# Side-chain replacements in a minibinder against a helix-turn-helix regulator

The target is a helix-turn-helix transcriptional regulator from Alphaproteobacteria.

Target sequence: MNPLDTRLVGQRLVALRDYHNLKQGEFADSVGIDRSSYSKIENGTKPLKAEMAYEIAEKWGVSMDFLYRGRLTELPKRLADMLMTNRTKGDL

Starting binder sequence: MNKEEVREFVKNNLEIAKELAAMGELGGMSPAQYLEKRIEDYAENVAEADDSLSEEEKEKVEEEAYKLGLEILKELLQ

Computed backbone of the complex, before any changes:
């Protein structure tokens, strides 16, 4: 199973749907995931199942390795660049 | 909708945003952008929780919860 914190997986999903300018419910609908279940996945209280990760990767052009491990290889250049730009900033 | 519940949600997510920022894991968002998006998600969930509401009523509940969440965020960041 994914050894990474489920909260990190959830955050990557938030970043992905923000890149595509989608609300949480709209993103869940786009990949056929129940809205209640999807909300819990983003909050890190429910794990992202491999089947769900596959559908997200196919629909939105990302890798499952990005979703589970945070690897930026094989991502569209604009998305990877955006993710790297804010990676070290703390602005609170 | 309970203001104290909204405050607790915002406080908890402020701490999460700080933790994610420290790890460089905000995924292209500033901490403020992250929190605003999570508040938007919260508001949508609150509105959807009551199946008895019309679509118009859900939109009003969502807008009210979002505005309250942002007000609380601004208070906590002062």
């Amino acid at each position: 199973m994914n050894p990474l914190d489920t909260r990190l997986v959830g955050q990557r999903l938030v970043a992905l749907r923000d890149y595509h300018n989608l609300k949480q419910g709209e993103f869940a609908d786009s990949v056929g995931i129940d809205r209640s279940s999807y909300s819990k996945i983003e909050n890190g209280t429910k794990p992202l199942k491999a089947e769900m990760a596959y559908e997200i990767a196919e629909k939105w052009g990302v890798s499952m390795d990005f979703l589970y491990r945070g690897r930026l290889t094989e991502l569209p250049k604009r998305l990877a660049d955006m993710l790297m730009t804010n990676r070290t900033k703390g602005d609170l | 909708m309970n203001k104290e519940e909204v405050r607790e949600f915002v406080k908890n997510n402020l701490e999460i945003a700080k933790e994610l920022a420290a790890m460089g894991e905000l995924g292209g968002m500033s901490p403020a952008q992250y929190l605003e998006k999570r508040i938007e998600d919260y508001a949508e969930n609150v509105a959807e929780a009551d199946d008895s509401l019309s679509e118009e009523e859900k939109e009003k509940v969502e807008e009210e919860a979002y505005k309250l969440g942002l007000e609380i965020l601004k208070e906590l960041l002062q």

Every structure and binding outcome described here comes from computational prediction, not from measurement.

1. Problem: What happens when the binder carries arginine in place of Glu19, tyrosine in place of Leu26 and methionine in place of Asp41? Solution: Computed binding goes down, so the starting binder remains the parent sequence. Glu19 and Asp41 originally form salt bridges with target Arg7 and Arg17, while the Leu26 backbone hydrogen-bonds to target Gln11. Losing the acids is a plausible cause, but the variant has no reliable placement to confirm it.

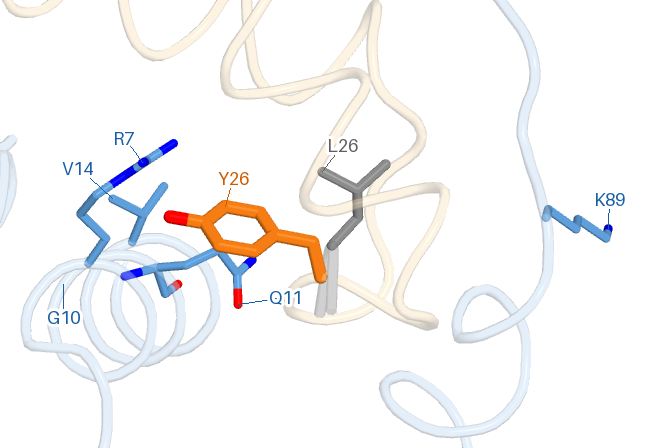
Tyrosine in place of Leu26, overlaid on the parent pose near target Gln11, with the old side chain gray, the new orange and target residues blue. The close-ups each come from a single predicted structure, whose polar contacts are dashed; the text counts only contacts that most of the models share.

2. Problem: What does glutamate in place of Asn12 do? Solution: It is predicted to be harmless, and is not kept. This first-helix position goes from no steady contact to grazing target Arg7. Binder Glu44 loses its salt bridge with target Arg35 at no apparent cost.

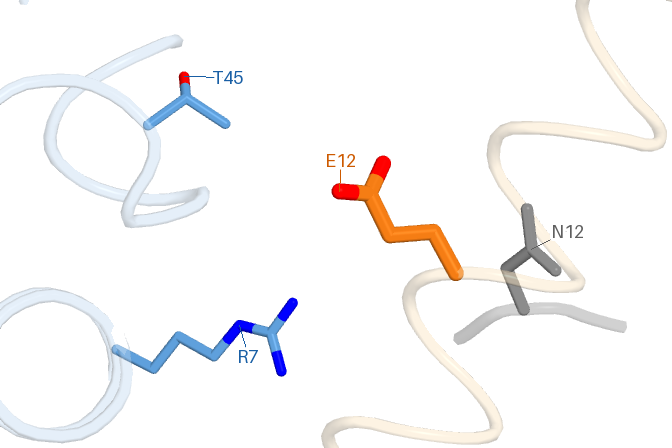
Glutamate in place of Asn12, near target Arg7 and Thr45.

3. Problem: How does the binder fare with glutamine in place of Leu26, isoleucine in place of Gly27 and phenylalanine in place of Met29? Solution: These loop replacements are predicted to weaken binding. In the parent sequence, Gly27 brushes target Ala15 and Leu83, and Met29 rests against target Val14 and Asp18. The variant's position is uncertain, and no replacement can be singled out.

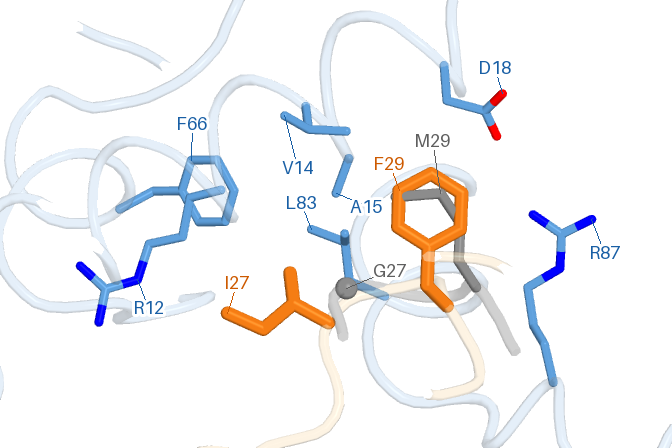
Phenylalanine in place of Met29 and isoleucine in place of Gly27, near target Val14, Asp18 and Leu83.

4. Problem: What follows from tryptophan in place of Gly24, phenylalanine in place of Arg38 and tyrosine in place of Asp41? Solution: The combination is predicted to be harmful. Gly24 only skims target Arg87, but second-helix Arg38 pairs with target Glu42 and hydrogen-bonds to target Asn43. Aromatic rings cannot reproduce the salt bridges of Arg38 and Asp41, which may be why no dependable complex emerges.

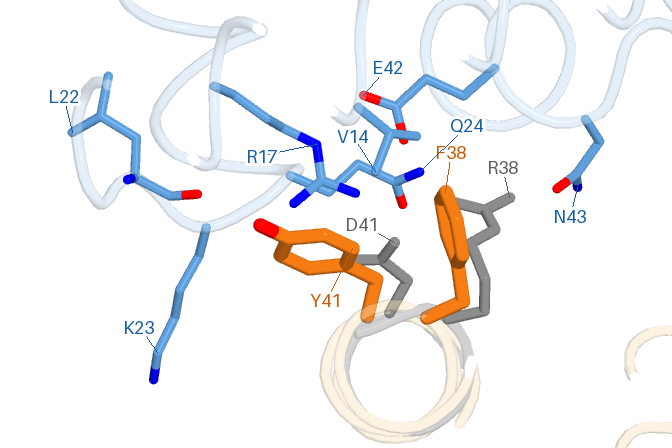
Phenylalanine in place of Arg38 and tyrosine in place of Asp41, overlaid on the parent pose near target Arg17 and Glu42.

5. Problem: How does aspartate in place of Glu25 affect the binder? Solution: Computed binding goes down. The loop glutamate lies against target Leu8, whereas the variant cannot be placed with confidence. Aspartate keeps the charge but is one methylene shorter, suggesting that reach matters here.

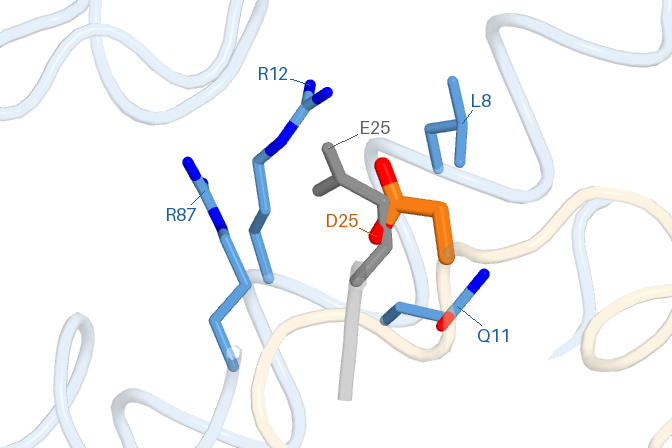
Aspartate in place of Glu25, near target Leu8 and Arg12.

6. Problem: What comes of leucine in place of Ile16, glutamate in place of Leu26 and asparagine in place of Asp41? Solution: Binding is predicted to weaken. Ile16 originally leans on target Arg7, and asparagine lacks the charge that pairs Asp41 with target Arg17. That loss may contribute, though the new contacts are unresolved.

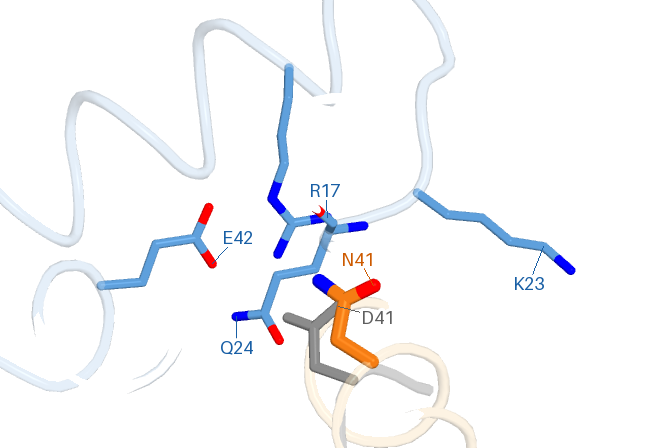
Asparagine in place of Asp41, overlaid on the parent pose near target Arg17 and Gln24.

7. Problem: What about alanine in place of Met29, glutamate in place of Arg38 and alanine in place of Asp41? Solution: Together they are predicted to be harmful. No trustworthy pose results. The alanines remove side chains that meet target Val14 and Arg17, and Glu38 would probably repel target Glu42, which arginine attracts.

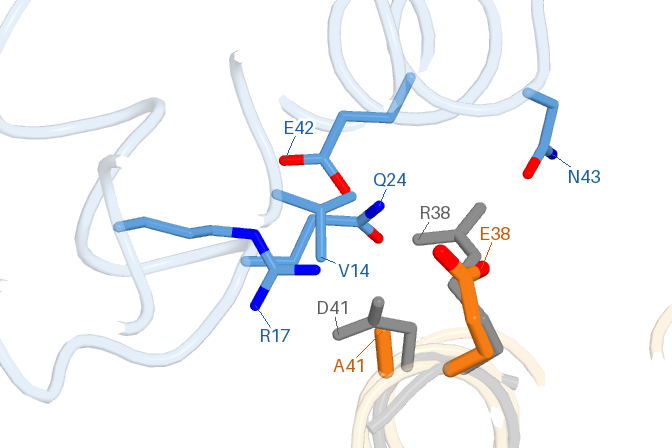
Glutamate in place of Arg38 and alanine in place of Asp41, overlaid on the parent pose near target Arg17 and Glu42.

8. Problem: What does valine in place of Gly27 do? Solution: It is predicted to strengthen binding greatly, and this variant becomes the parent sequence. Where glycine makes only glancing contact, valine nestles against target Arg12, Leu83 and Arg87. Its backbone takes over the hydrogen bond to target Gln11 from binder Leu26, and binder Gly28 gains a backbone hydrogen bond with target Leu83. A compact nonpolar side chain probably fills space between the leucine and the arginines' hydrocarbon stems, and may also steady the loop.

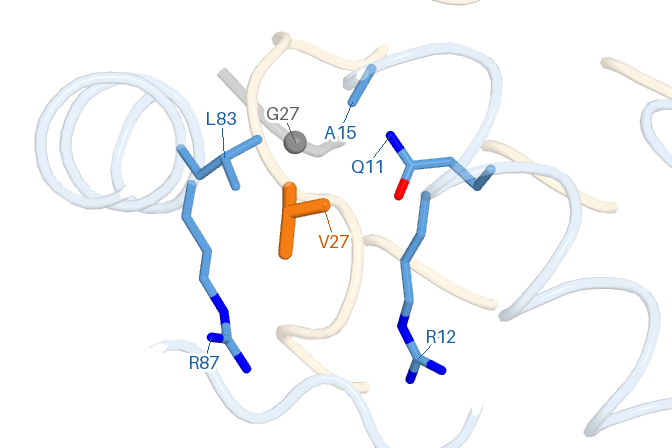
Valine in place of Gly27, near target Gln11, Arg12, Leu83 and Arg87.

9. Problem: What is the effect of serine in place of Ala32? Solution: Computed binding holds level, so alanine stays. Serine turns a faint contact with target Asp91 into hydrogen bonding, which perhaps only offsets the bonds these groups would make with water.

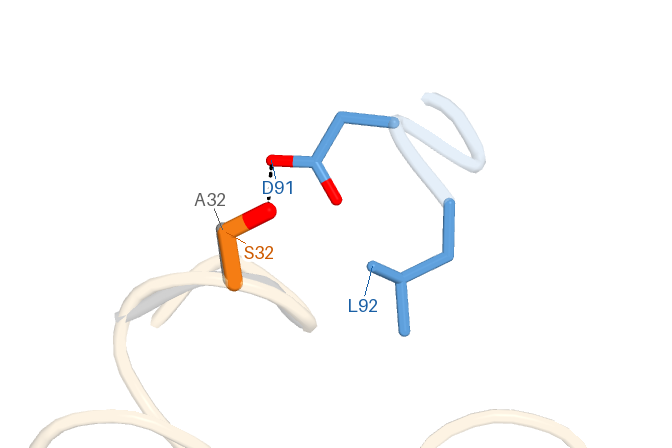
Serine in place of Ala32, near target Asp91 and Leu92.

10. Problem: How do glutamine in place of Gly24, valine in place of Glu25 and tyrosine in place of Lys37 perform? Solution: Computed binding drops sharply. In the parent sequence, the Gly24 backbone hydrogen-bonds to target Arg87, while Glu25 and Lys37 form salt bridges with target Arg12 and Asp18. Removing these charges may explain why the variant finds no convincing fit.

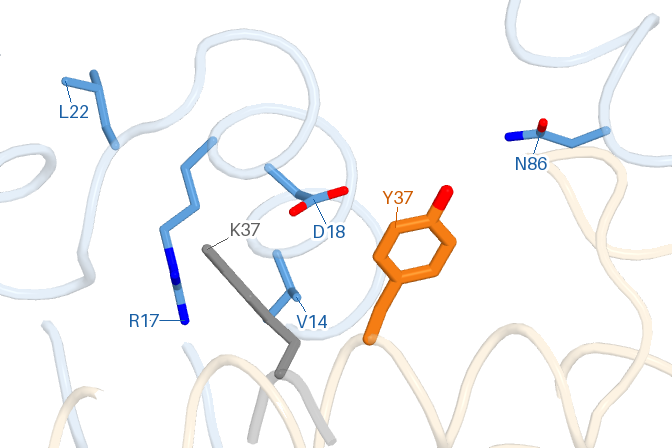
Tyrosine in place of Lys37, near target Arg17 and Asp18.

11. Problem: What results from glutamate in place of Asn12, glutamine in place of Asn13 and methionine in place of Ala32? Solution: Computed binding goes up, and all three enter the parent sequence. Binder position 12 loses its faint contacts, while positions 13 and 32 still only graze target Asn43 and Leu92. Elsewhere, binder Glu19 gains packing against target Leu4, but Val27 loses its packing with target Arg12 and Gly28 its hydrogen bond to target Asn86. These contacts do not explain the gain, and no single replacement can be credited.

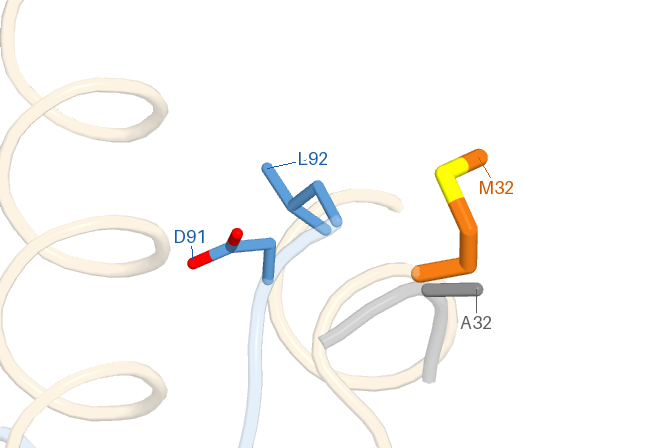
Methionine in place of Ala32, near target Asp91 and Leu92.

12. Problem: What if the first helix carries lysine in place of Leu14, serine in place of Ala21 and valine in place of Met23? Solution: The set is predicted to weaken binding. Lys14 gives up a light touch on target Leu92, Ser21 loses the backbone hydrogen bond with target Gly90, and Val23 scarcely reaches target Leu4, where methionine packs. Binder Glu25 also loses its salt bridge. These losses probably add up.

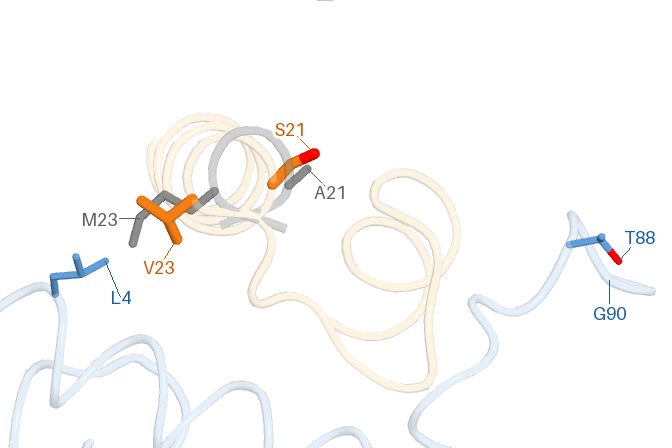
Serine in place of Ala21 and valine in place of Met23, near target Leu4 and Gly90.

13. Problem: How does lysine in place of Asp51 fare? Solution: Predicted binding is about the same, and aspartate is retained. Neither residue makes steady target contact from this loop position, which may be why the charge reversal is tolerated.

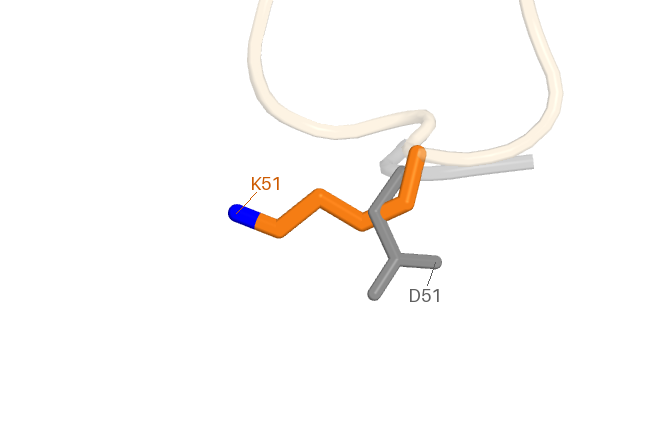
Lysine in place of Asp51, with no target residue close enough to draw.

14. Problem: What happens with valine in place of Ala21, isoleucine in place of Tyr34 and glutamine in place of Lys37? Solution: They are predicted to be very harmful. Val21 loses the backbone bond with target Gly90, Ile34 keeps target Gln11 but loses Val14, and neutral Gln37 forfeits the salt bridge with target Asp18. New hydrogen bonds from binder Gly28 and Arg38 apparently cannot compensate.

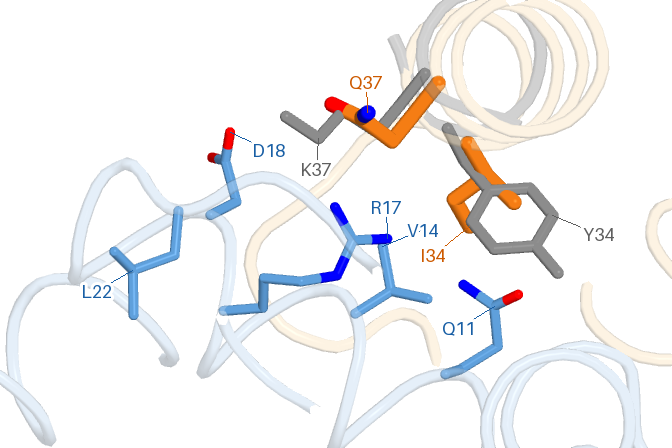
Glutamine in place of Lys37 and isoleucine in place of Tyr34, near target Gln11, Val14 and Asp18.

15. Problem: What do asparagine in place of Leu26, tryptophan in place of Val27 and isoleucine in place of Gly28 do? Solution: Computed binding falls steeply. Asn26 loses packing with target Gln11 and a backbone bond with target Thr88. Trp27 merely brushes target Asn86 and Arg87, giving up valine's packing and hydrogen bond. Ile28 does reach target Arg12 and Phe66, but the added bulk probably unseats the loop.

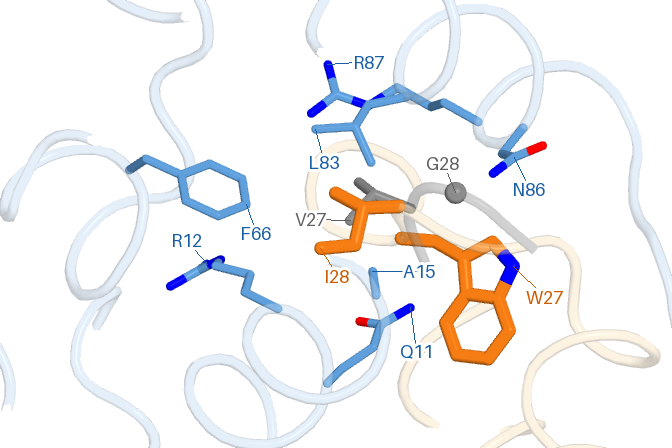
Tryptophan in place of Val27 and isoleucine in place of Gly28, near target Arg12, Phe66 and Arg87.

16. Problem: What about serine in place of Leu20, asparagine in place of Val27 and asparagine in place of Arg38? Solution: Binding is predicted to weaken greatly. Leu20 originally covers target Leu8 and Gln11, Val27 meets target Leu83, and Arg38 pairs with target Glu42. Small, neutral, polar side chains seem ill suited to these roles, though the variant's pose is too uncertain to interpret.

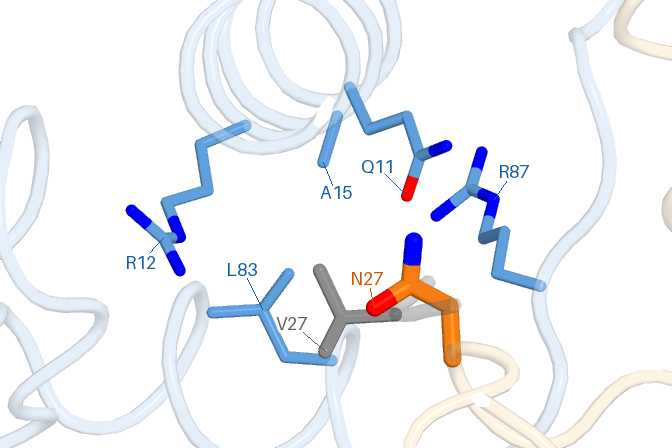
Asparagine in place of Val27, near target Gln11, Leu83 and Arg87.

17. Problem: What is the effect of lysine in place of Glu40? Solution: Computed binding goes down by a large margin. Neither residue steadily touches the target, so direct contacts offer no explanation. Binder Glu19 loses its packing with target Leu4 and Glu25 its salt bridge with target Arg12, suggesting an indirect effect.

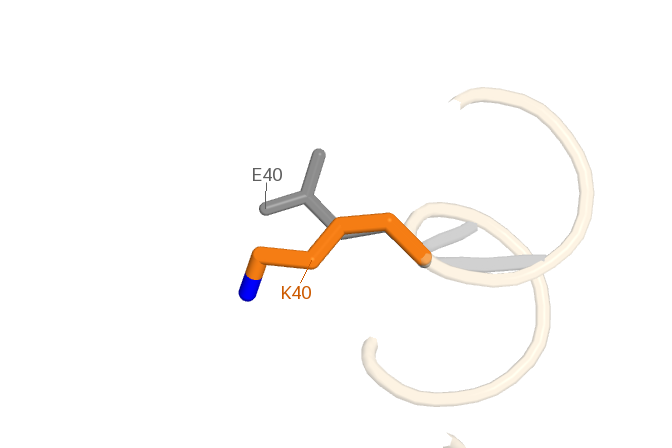
Lysine in place of Glu40, with no target residue close enough to draw.

18. Problem: How does the binder respond to alanine in place of Met29? Solution: The replacement is predicted to be harmful. Methionine lies across target Val14 and Asp18 and shares a backbone hydrogen bond with target Asn86, whereas alanine only grazes that asparagine. The longer side chain probably helps anchor the loop.

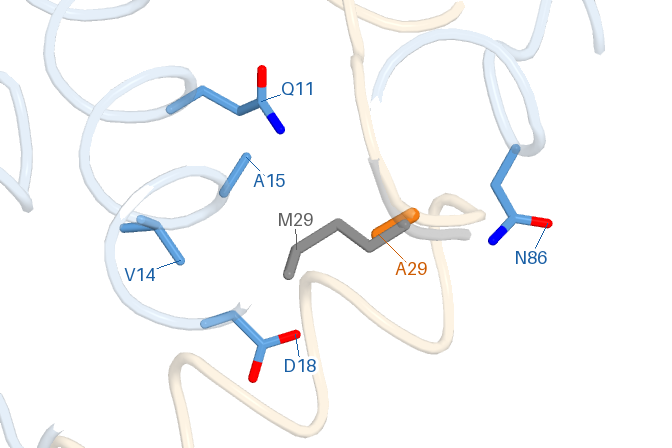
Alanine in place of Met29, near target Val14, Asp18 and Asn86.

The best design is variant 11, with glutamate in place of Asn12, glutamine in place of Asn13, valine in place of Gly27 and methionine in place of Ala32. Its interface is confidently modelled, and it is predicted to bind far better than the starting binder.

Final sequence: MNKEEVREFVKEQLEIAKELAAMGELVGMSPMQYLEKRIEDYAENVAEADDSLSEEEKEKVEEEAYKLGLEILKELLQ

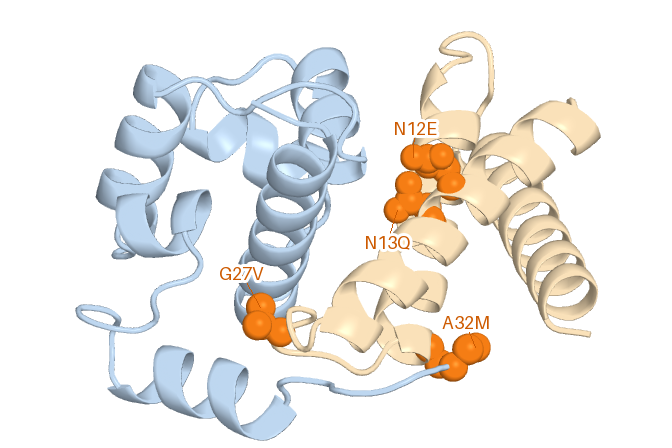
The whole final complex, with the target pale blue, the binder pale orange and side chains that differ from the start as orange spheres.

For this target, the predictions favor a closely fitted binder loop. The clearest evidence supports compact, nonpolar Val27 against target Leu83 and Arg87, long Met29 against target Val14 and Asp18, and Glu25 reaching target Leu8 and Arg12.

They also favor keeping the helices' packing residues, Ile16, Leu20, Met23 and Tyr34, and small Ala21 beside target Gly90. Binder Glu19, Lys37, Arg38 and Asp41 supply opposite charges to target Arg7, Asp18, Glu42 and Arg17, respectively. These helix positions are tested only in combinations, so their individual importance is less certain.

The predictions argue against crowding the loop with bulky residues, shortening Glu25 or Met29, removing paired charges, or putting lysine in place of Glu40, even though that position makes no steady contact with the target.